# Tuning a nanobody against ribosomal protein bL21

The target is large ribosomal subunit protein bL21 from Bacillota.

Target sequence: MYAIIETGGKQYKVQEGDVLKVEKLKADVDSVVKIDKVLAISSDDGFVVGKPYVDGAYVEAKVLEHAKDKKIIVFTYKSKTGYHRKLGHRQWYTKIQITKIAK

Starting nanobody, numbered sequentially rather than by an antibody scheme: EVQLLESGGGEVQPGGSLRLSCAASGFTVSDDFMSWYRQAPGKQREWVSVITPMGVTMYAESVKGRFTISRDNAKNTLYLQMSSLRAEDTAVYYCAKYDVDNEGYETRDPDYWGQGTLVTVKP

Co-folded model of the target and the binder:
């Protein structure tokens, strides 16, 4: 059974047991969160698409960690003397493990 | 006003490859869920693959690893790249569209269908 879920404005294909990085969640590490924005489900019974969400569907996920992605340094520079602008940015993410997909 | 026109079907040997195209008009292919379905002779139409507005893809287990759904937003066209074709892949293939903005209940059936294109894999 697979689902497409939405969290943090992004969409993810998931199945039970998957470990993935999502936009930061406001949940403690080791807690279980419920994601009820389920856009589609593929199962033995076929394929279902929500309008916008599959009614009564949800995913449970265990929060594994909160961390920052690898730092990406972007230099945009037009100086005659060297760098005057440094763009370093790391986005927070939450790593989760999918523990249940319910339809 | 919504129109879906499939092409690229034909006859192929086992293990061969085909690319199906679905030219869309009346909407933008990247705004909606888009799917491929197929119907083998004497069987019900079955779901093959989906692509979401954000480009997330999903596949029926029977085609996973052999078929790839994609789109070209500039040409407003959906594709299905098929490889390692088998006799059981013989079917009429349909392009399909869901209206994700349509207020209603969840659906097992797409809102719009193309006319279909025949793929025949010789025994």

All structures and outcomes here are computed predictions, not laboratory measurements.

## 1. M58V

M58V scores far below the starting nanobody, which is the template until a mutant outscores it. In CDR2, Met58 reaches across four target strands to touch Tyr2, Ile4, Lys13, Ser42 and Phe47. The valine mutant cannot be placed reliably on the target, perhaps because a short, branched side chain cannot span that patch.

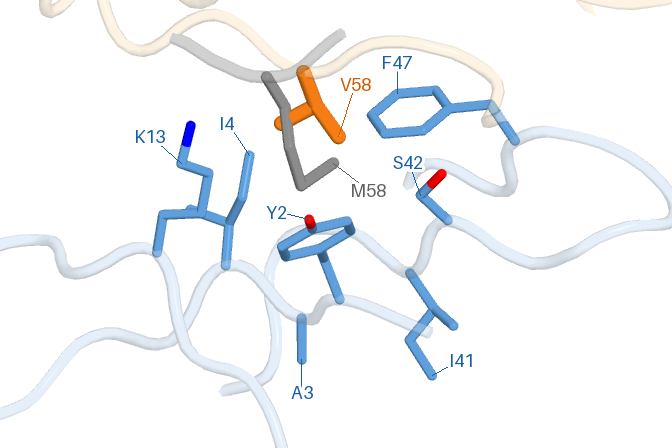
M58V, with the old side chain in gray, the new one in orange and target residues, including Tyr2, Ile4, Lys13, Ser42 and Phe47, in blue. The close-ups each come from a single predicted structure, whose polar contacts are dashed; the text goes by what most predictions agree on, which may be fewer bonds.

## 2. T107I

The CDR3 mutation T107I is predicted to be very harmful. Like threonine, isoleucine makes a backbone hydrogen bond with target Val49 and rests against Lys51. The differences lie nearby: binder Asn102 gains contact with target Lys51, but binder Glu106 leaves target Val48, and binder Arg108 loses its hydrogen bond to the backbone of target Asp45. A bulkier, nonpolar side chain may therefore disturb the loop while keeping its own contacts.

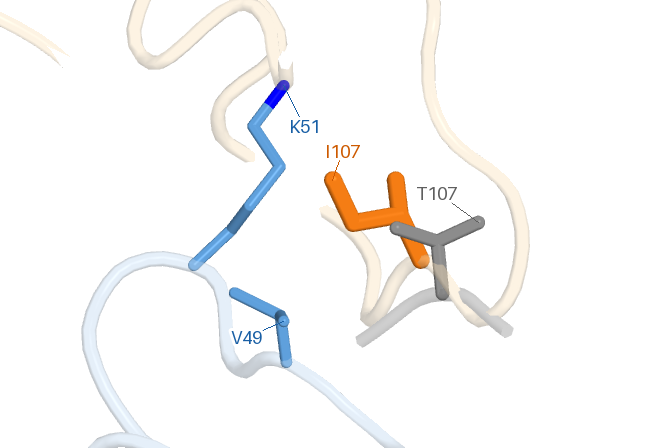
T107I beside target Val49 and Lys51.

## 3. N102G

N102G scores above the template and takes its place. This CDR3 position only grazes target Lys51, whether it holds asparagine or glycine, so the contacts do not explain the gain.

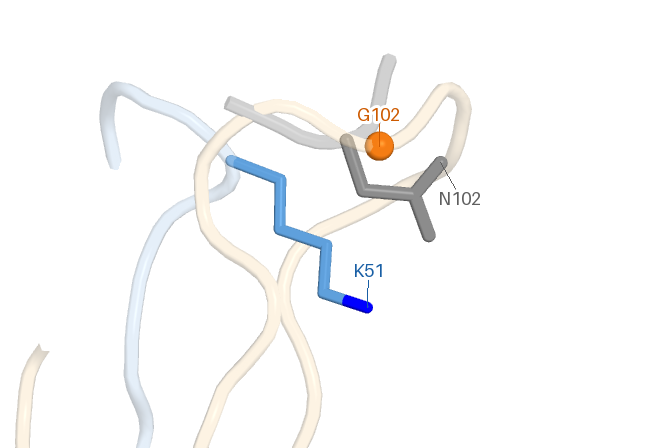
N102G near target Lys51.

## 4. V56S

With V56S, the nanobody is predicted to bind much more weakly. Val56 in CDR2 lies against target Ile4, Gln11 and Lys13, whereas the serine mutant has no dependable binding mode. Even glutamine and lysine offer nonpolar surface along their stems, which a small, polar serine probably covers poorly.

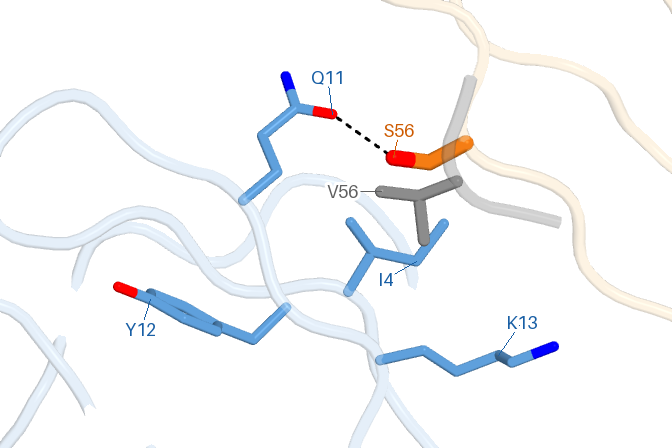
V56S with target Ile4, Gln11, Tyr12 and Lys13.

## 5. M54E

M54E scores far below the template. Met54 in CDR2 rests on target Lys10 and Gln11, and with glutamate the modelled complex becomes uncertain. An acid beside a lysine can look attractive, but the result suggests that any charge pairing fails to repay the loss of methionine's nonpolar packing.

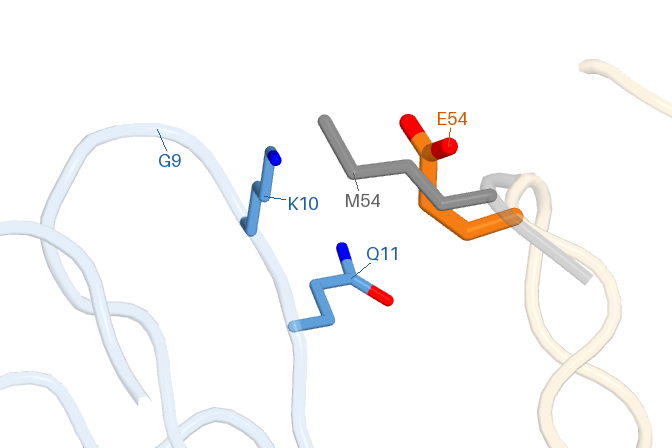
M54E beside target Gly9, Lys10 and Gln11.

## 6. S35E

In CDR1, S35E is predicted to be strongly harmful. Ser35 only brushes target Phe47, yet the mutant yields no trustworthy complex. Glutamate likely brings both bulk and charge to the edge of a hydrophobic contact, where shedding its water would be costly.

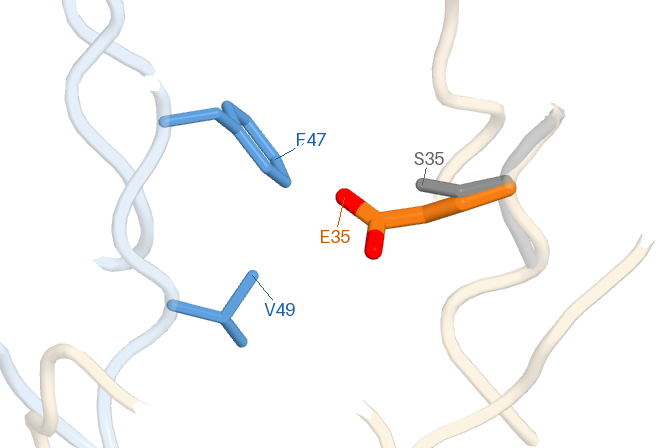
S35E overlaid on the template's pose, with target Phe47 and Val49.

## 7. M54T

The M54T mutant is predicted to bind far more weakly than the template. Threonine replaces the methionine that covers target Lys10 and Gln11, and the nanobody's placement is again unreliable. Since neutral threonine and charged glutamate both fare badly, methionine's long, nonpolar side chain is probably what matters.

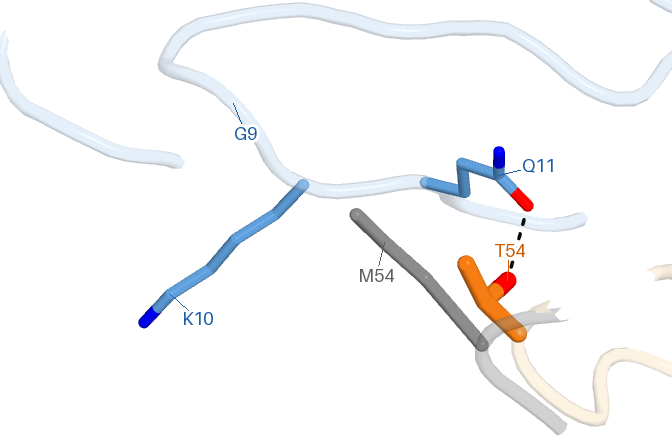
M54T beside target Gly9, Lys10 and Gln11.

## 8. R108F

R108F scores far below the template. Arg108 in CDR3 leans on target Val48 and hydrogen-bonds to the backbone of Asp45, although it also sits near the like charge of target Lys103. Phenylalanine removes that possible repulsion but cannot form the hydrogen bond, and no convincing arrangement emerges. A polar link may be worth more here than relief from the neighboring charge.

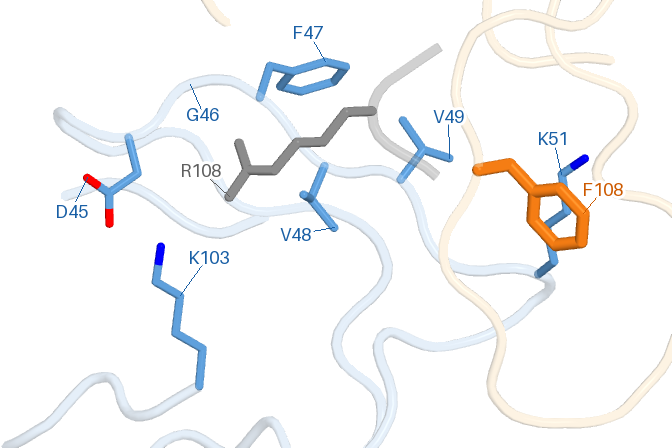
R108F overlaid on the template's pose, with target residues including Asp45, Val48 and Lys103.

## 9. T57W

T57W is predicted to be harmful. Although it sits between two well-packed CDR2 residues, position 57 makes only glancing contact with target Lys13, as either threonine or tryptophan. The large ring adds no packing, and the contacts leave the decline unexplained.

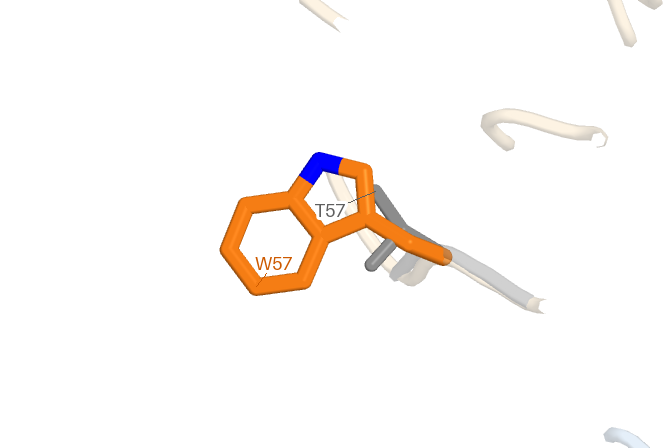
T57W, with no target residue close enough to be drawn.

## 10. V56I

V56I scores far below the template. Isoleucine keeps valine's contacts with target Ile4, Gln11 and Lys13, and binder Thr57 gains a backbone hydrogen bond to that lysine. However, binder Phe33 loses target Leu39, and binder Thr52 loses both its contact with target Ile4 and its hydrogen bond to Gln11. The extra carbon seems to push neighboring residues off the target. Taken with V56S, this suggests a site sized for valine.

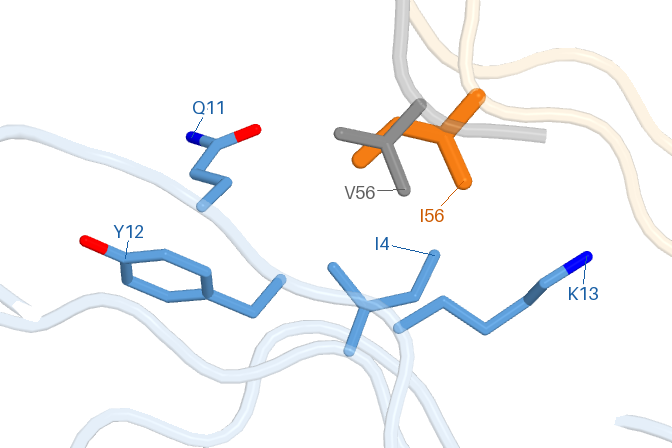
V56I with target Ile4, Gln11, Tyr12 and Lys13.

## 11. M58L

The nanobody carrying M58L is predicted to bind more weakly. Leucine retains methionine's contacts with target Tyr2, Ile4 and Lys13 but gives up Ser42 and Phe47. The penalty is milder than with the shorter valine, consistent with a need for reach as well as hydrophobicity.

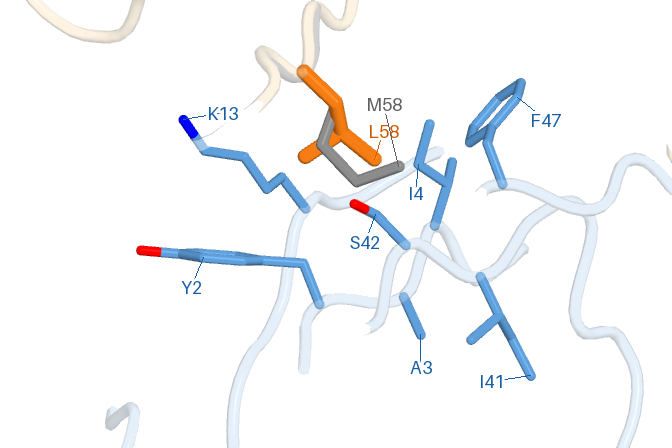
M58L among target residues including Tyr2, Ile4, Lys13, Ser42 and Phe47.

## 12. F33Y

F33Y is predicted to be highly harmful. Phe33 in CDR1 sits against target Leu39 and Val49, and adding a hydroxyl leaves the binding geometry unresolved. Neither aliphatic side chain can offer a hydrogen bond, so the new polar group may be crowded or buried without a partner.

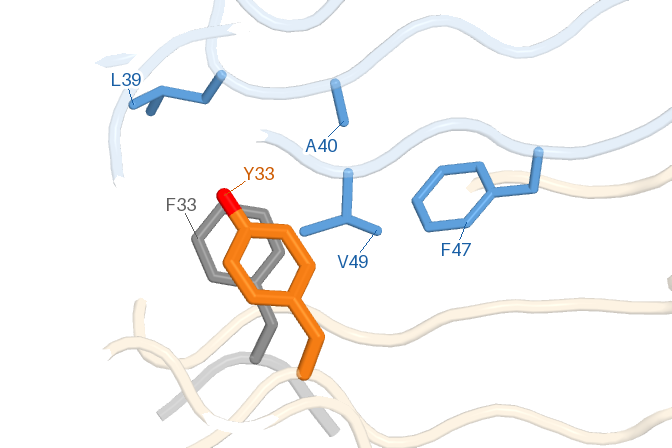
F33Y with target Leu39, Ala40, Phe47 and Val49.

## 13. Y105G

The Y105G mutant is predicted to bind more tightly and becomes the template, which now carries N102G and Y105G. Tyr105 in CDR3 hardly meets target Lys51. After the mutation, both Gly105 and its binder neighbor Gly104 form backbone-to-backbone hydrogen bonds with that residue, at the end of a target strand. Glycine's flexibility plausibly lets the loop settle there, so removing a side chain can add contacts.

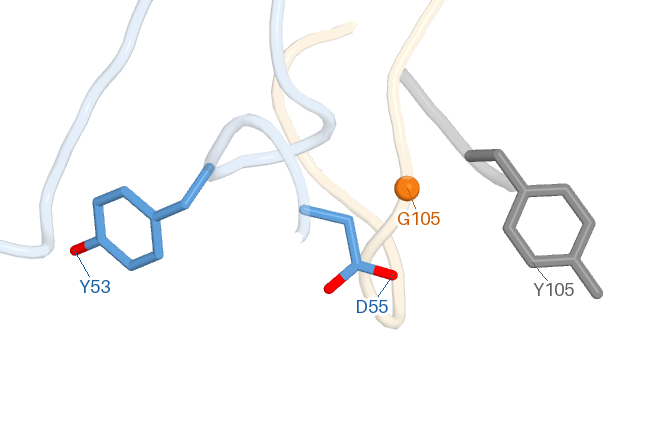
Y105G near target Tyr53 and Asp55.

## 14. R108Y

R108Y is predicted to be harmless but brings no clear gain, so the template keeps arginine. Tyrosine preserves the contact with target Val48, adds Phe47, and trades the hydrogen bond to the Asp45 backbone for one to Lys103. Its hydroxyl may explain why it is tolerated where phenylalanine is not, although the two mutations are made on different templates.

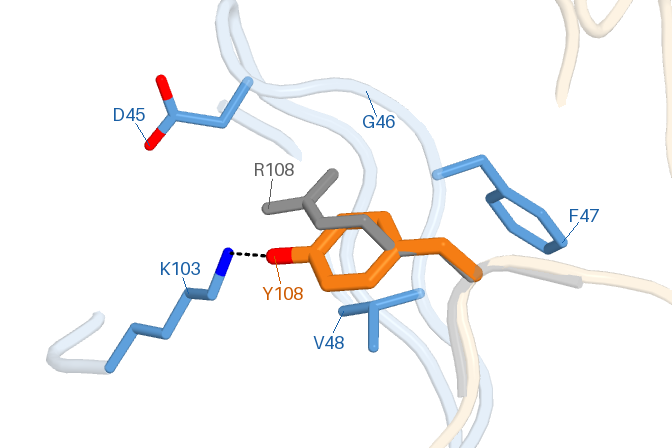
R108Y with target Asp45, Gly46, Phe47, Val48 and Lys103.

## 15. T52Q

In CDR2, T52Q scores far below the template. Thr52 does two jobs, touching target Ile4 and hydrogen-bonding to Gln11, while the glutamine mutant finds no well-defined position on the target. Glutamine can also form hydrogen bonds, but it is probably too long for this space.

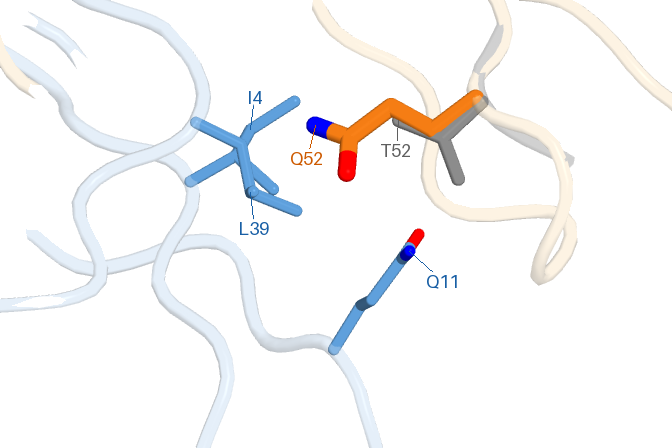
T52Q overlaid on the template's pose, with target Ile4, Gln11 and Leu39.

## 16. G102H

G102H scores about level with the template, and glycine stays. Gly102 only skims target Lys51 and Pro52, whereas histidine settles against Pro52 to no evident advantage. That two such different residues do similarly well suggests the earlier gain at this position does not depend on glycine specifically.

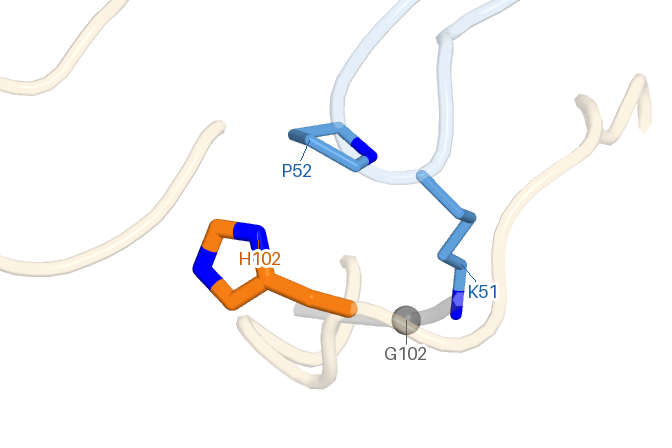
G102H beside target Lys51 and Pro52.

## 17. P53N

P53N is predicted to be helpful and is carried forward. Pro53 in CDR2 scarcely reaches target Gln11, but asparagine forms a hydrogen bond with it, alongside the one from binder Thr52. This added bond is the likely source of the gain, though releasing proline's backbone constraint could also contribute.

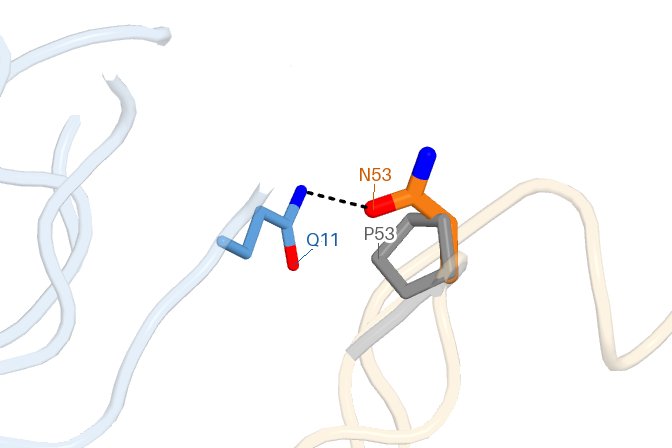
P53N beside target Gln11.

## The resulting nanobody

The best design combines N102G, Y105G and P53N. It scores far above the starting nanobody, and its interface is predicted with confidence.

Final sequence: EVQLLESGGGEVQPGGSLRLSCAASGFTVSDDFMSWYRQAPGKQREWVSVITNMGVTMYAESVKGRFTISRDNAKNTLYLQMSSLRAEDTAVYYCAKYDVDGEGGETRDPDYWGQGTLVTVKP

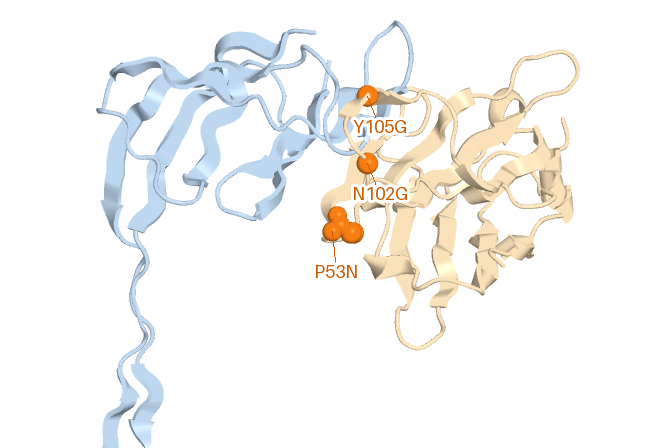
The whole final complex, with the target in pale blue, the binder in pale orange and the side chains that differ from the start as orange spheres.

## What bL21 wants from a binder

The predictions favor closely fitted, mostly nonpolar side chains over the target's strands. On the binder, that means phenylalanine at 33 against target Leu39 and Val49, valine at 56 against target Ile4, and long, flexible methionines at 54 and 58. Binder Trp47, Val50 and Tyr98 also surround target Phe47, though no mutant tests them.

Hydrogen bonds complete the modelled interface. In CDR2, a compact threonine at 52 and an asparagine at 53 both engage target Gln11. In CDR3, the predictions favor glycine at 105 and threonine at 107, with the loop's backbone pairing with target Lys51 and Val49. Binder position 108 accepts arginine or tyrosine, each able to pack and hydrogen-bond, while 102 accepts glycine or histidine.

The changes they disfavor are shortening or branching the methionines, adding polarity at 33 or 56, placing glutamate at 35 or 54, putting phenylalanine at 108, and enlarging 52, 56, 57 or 107. In the packed center of this interface, even one extra carbon or hydroxyl is predicted to weaken binding sharply.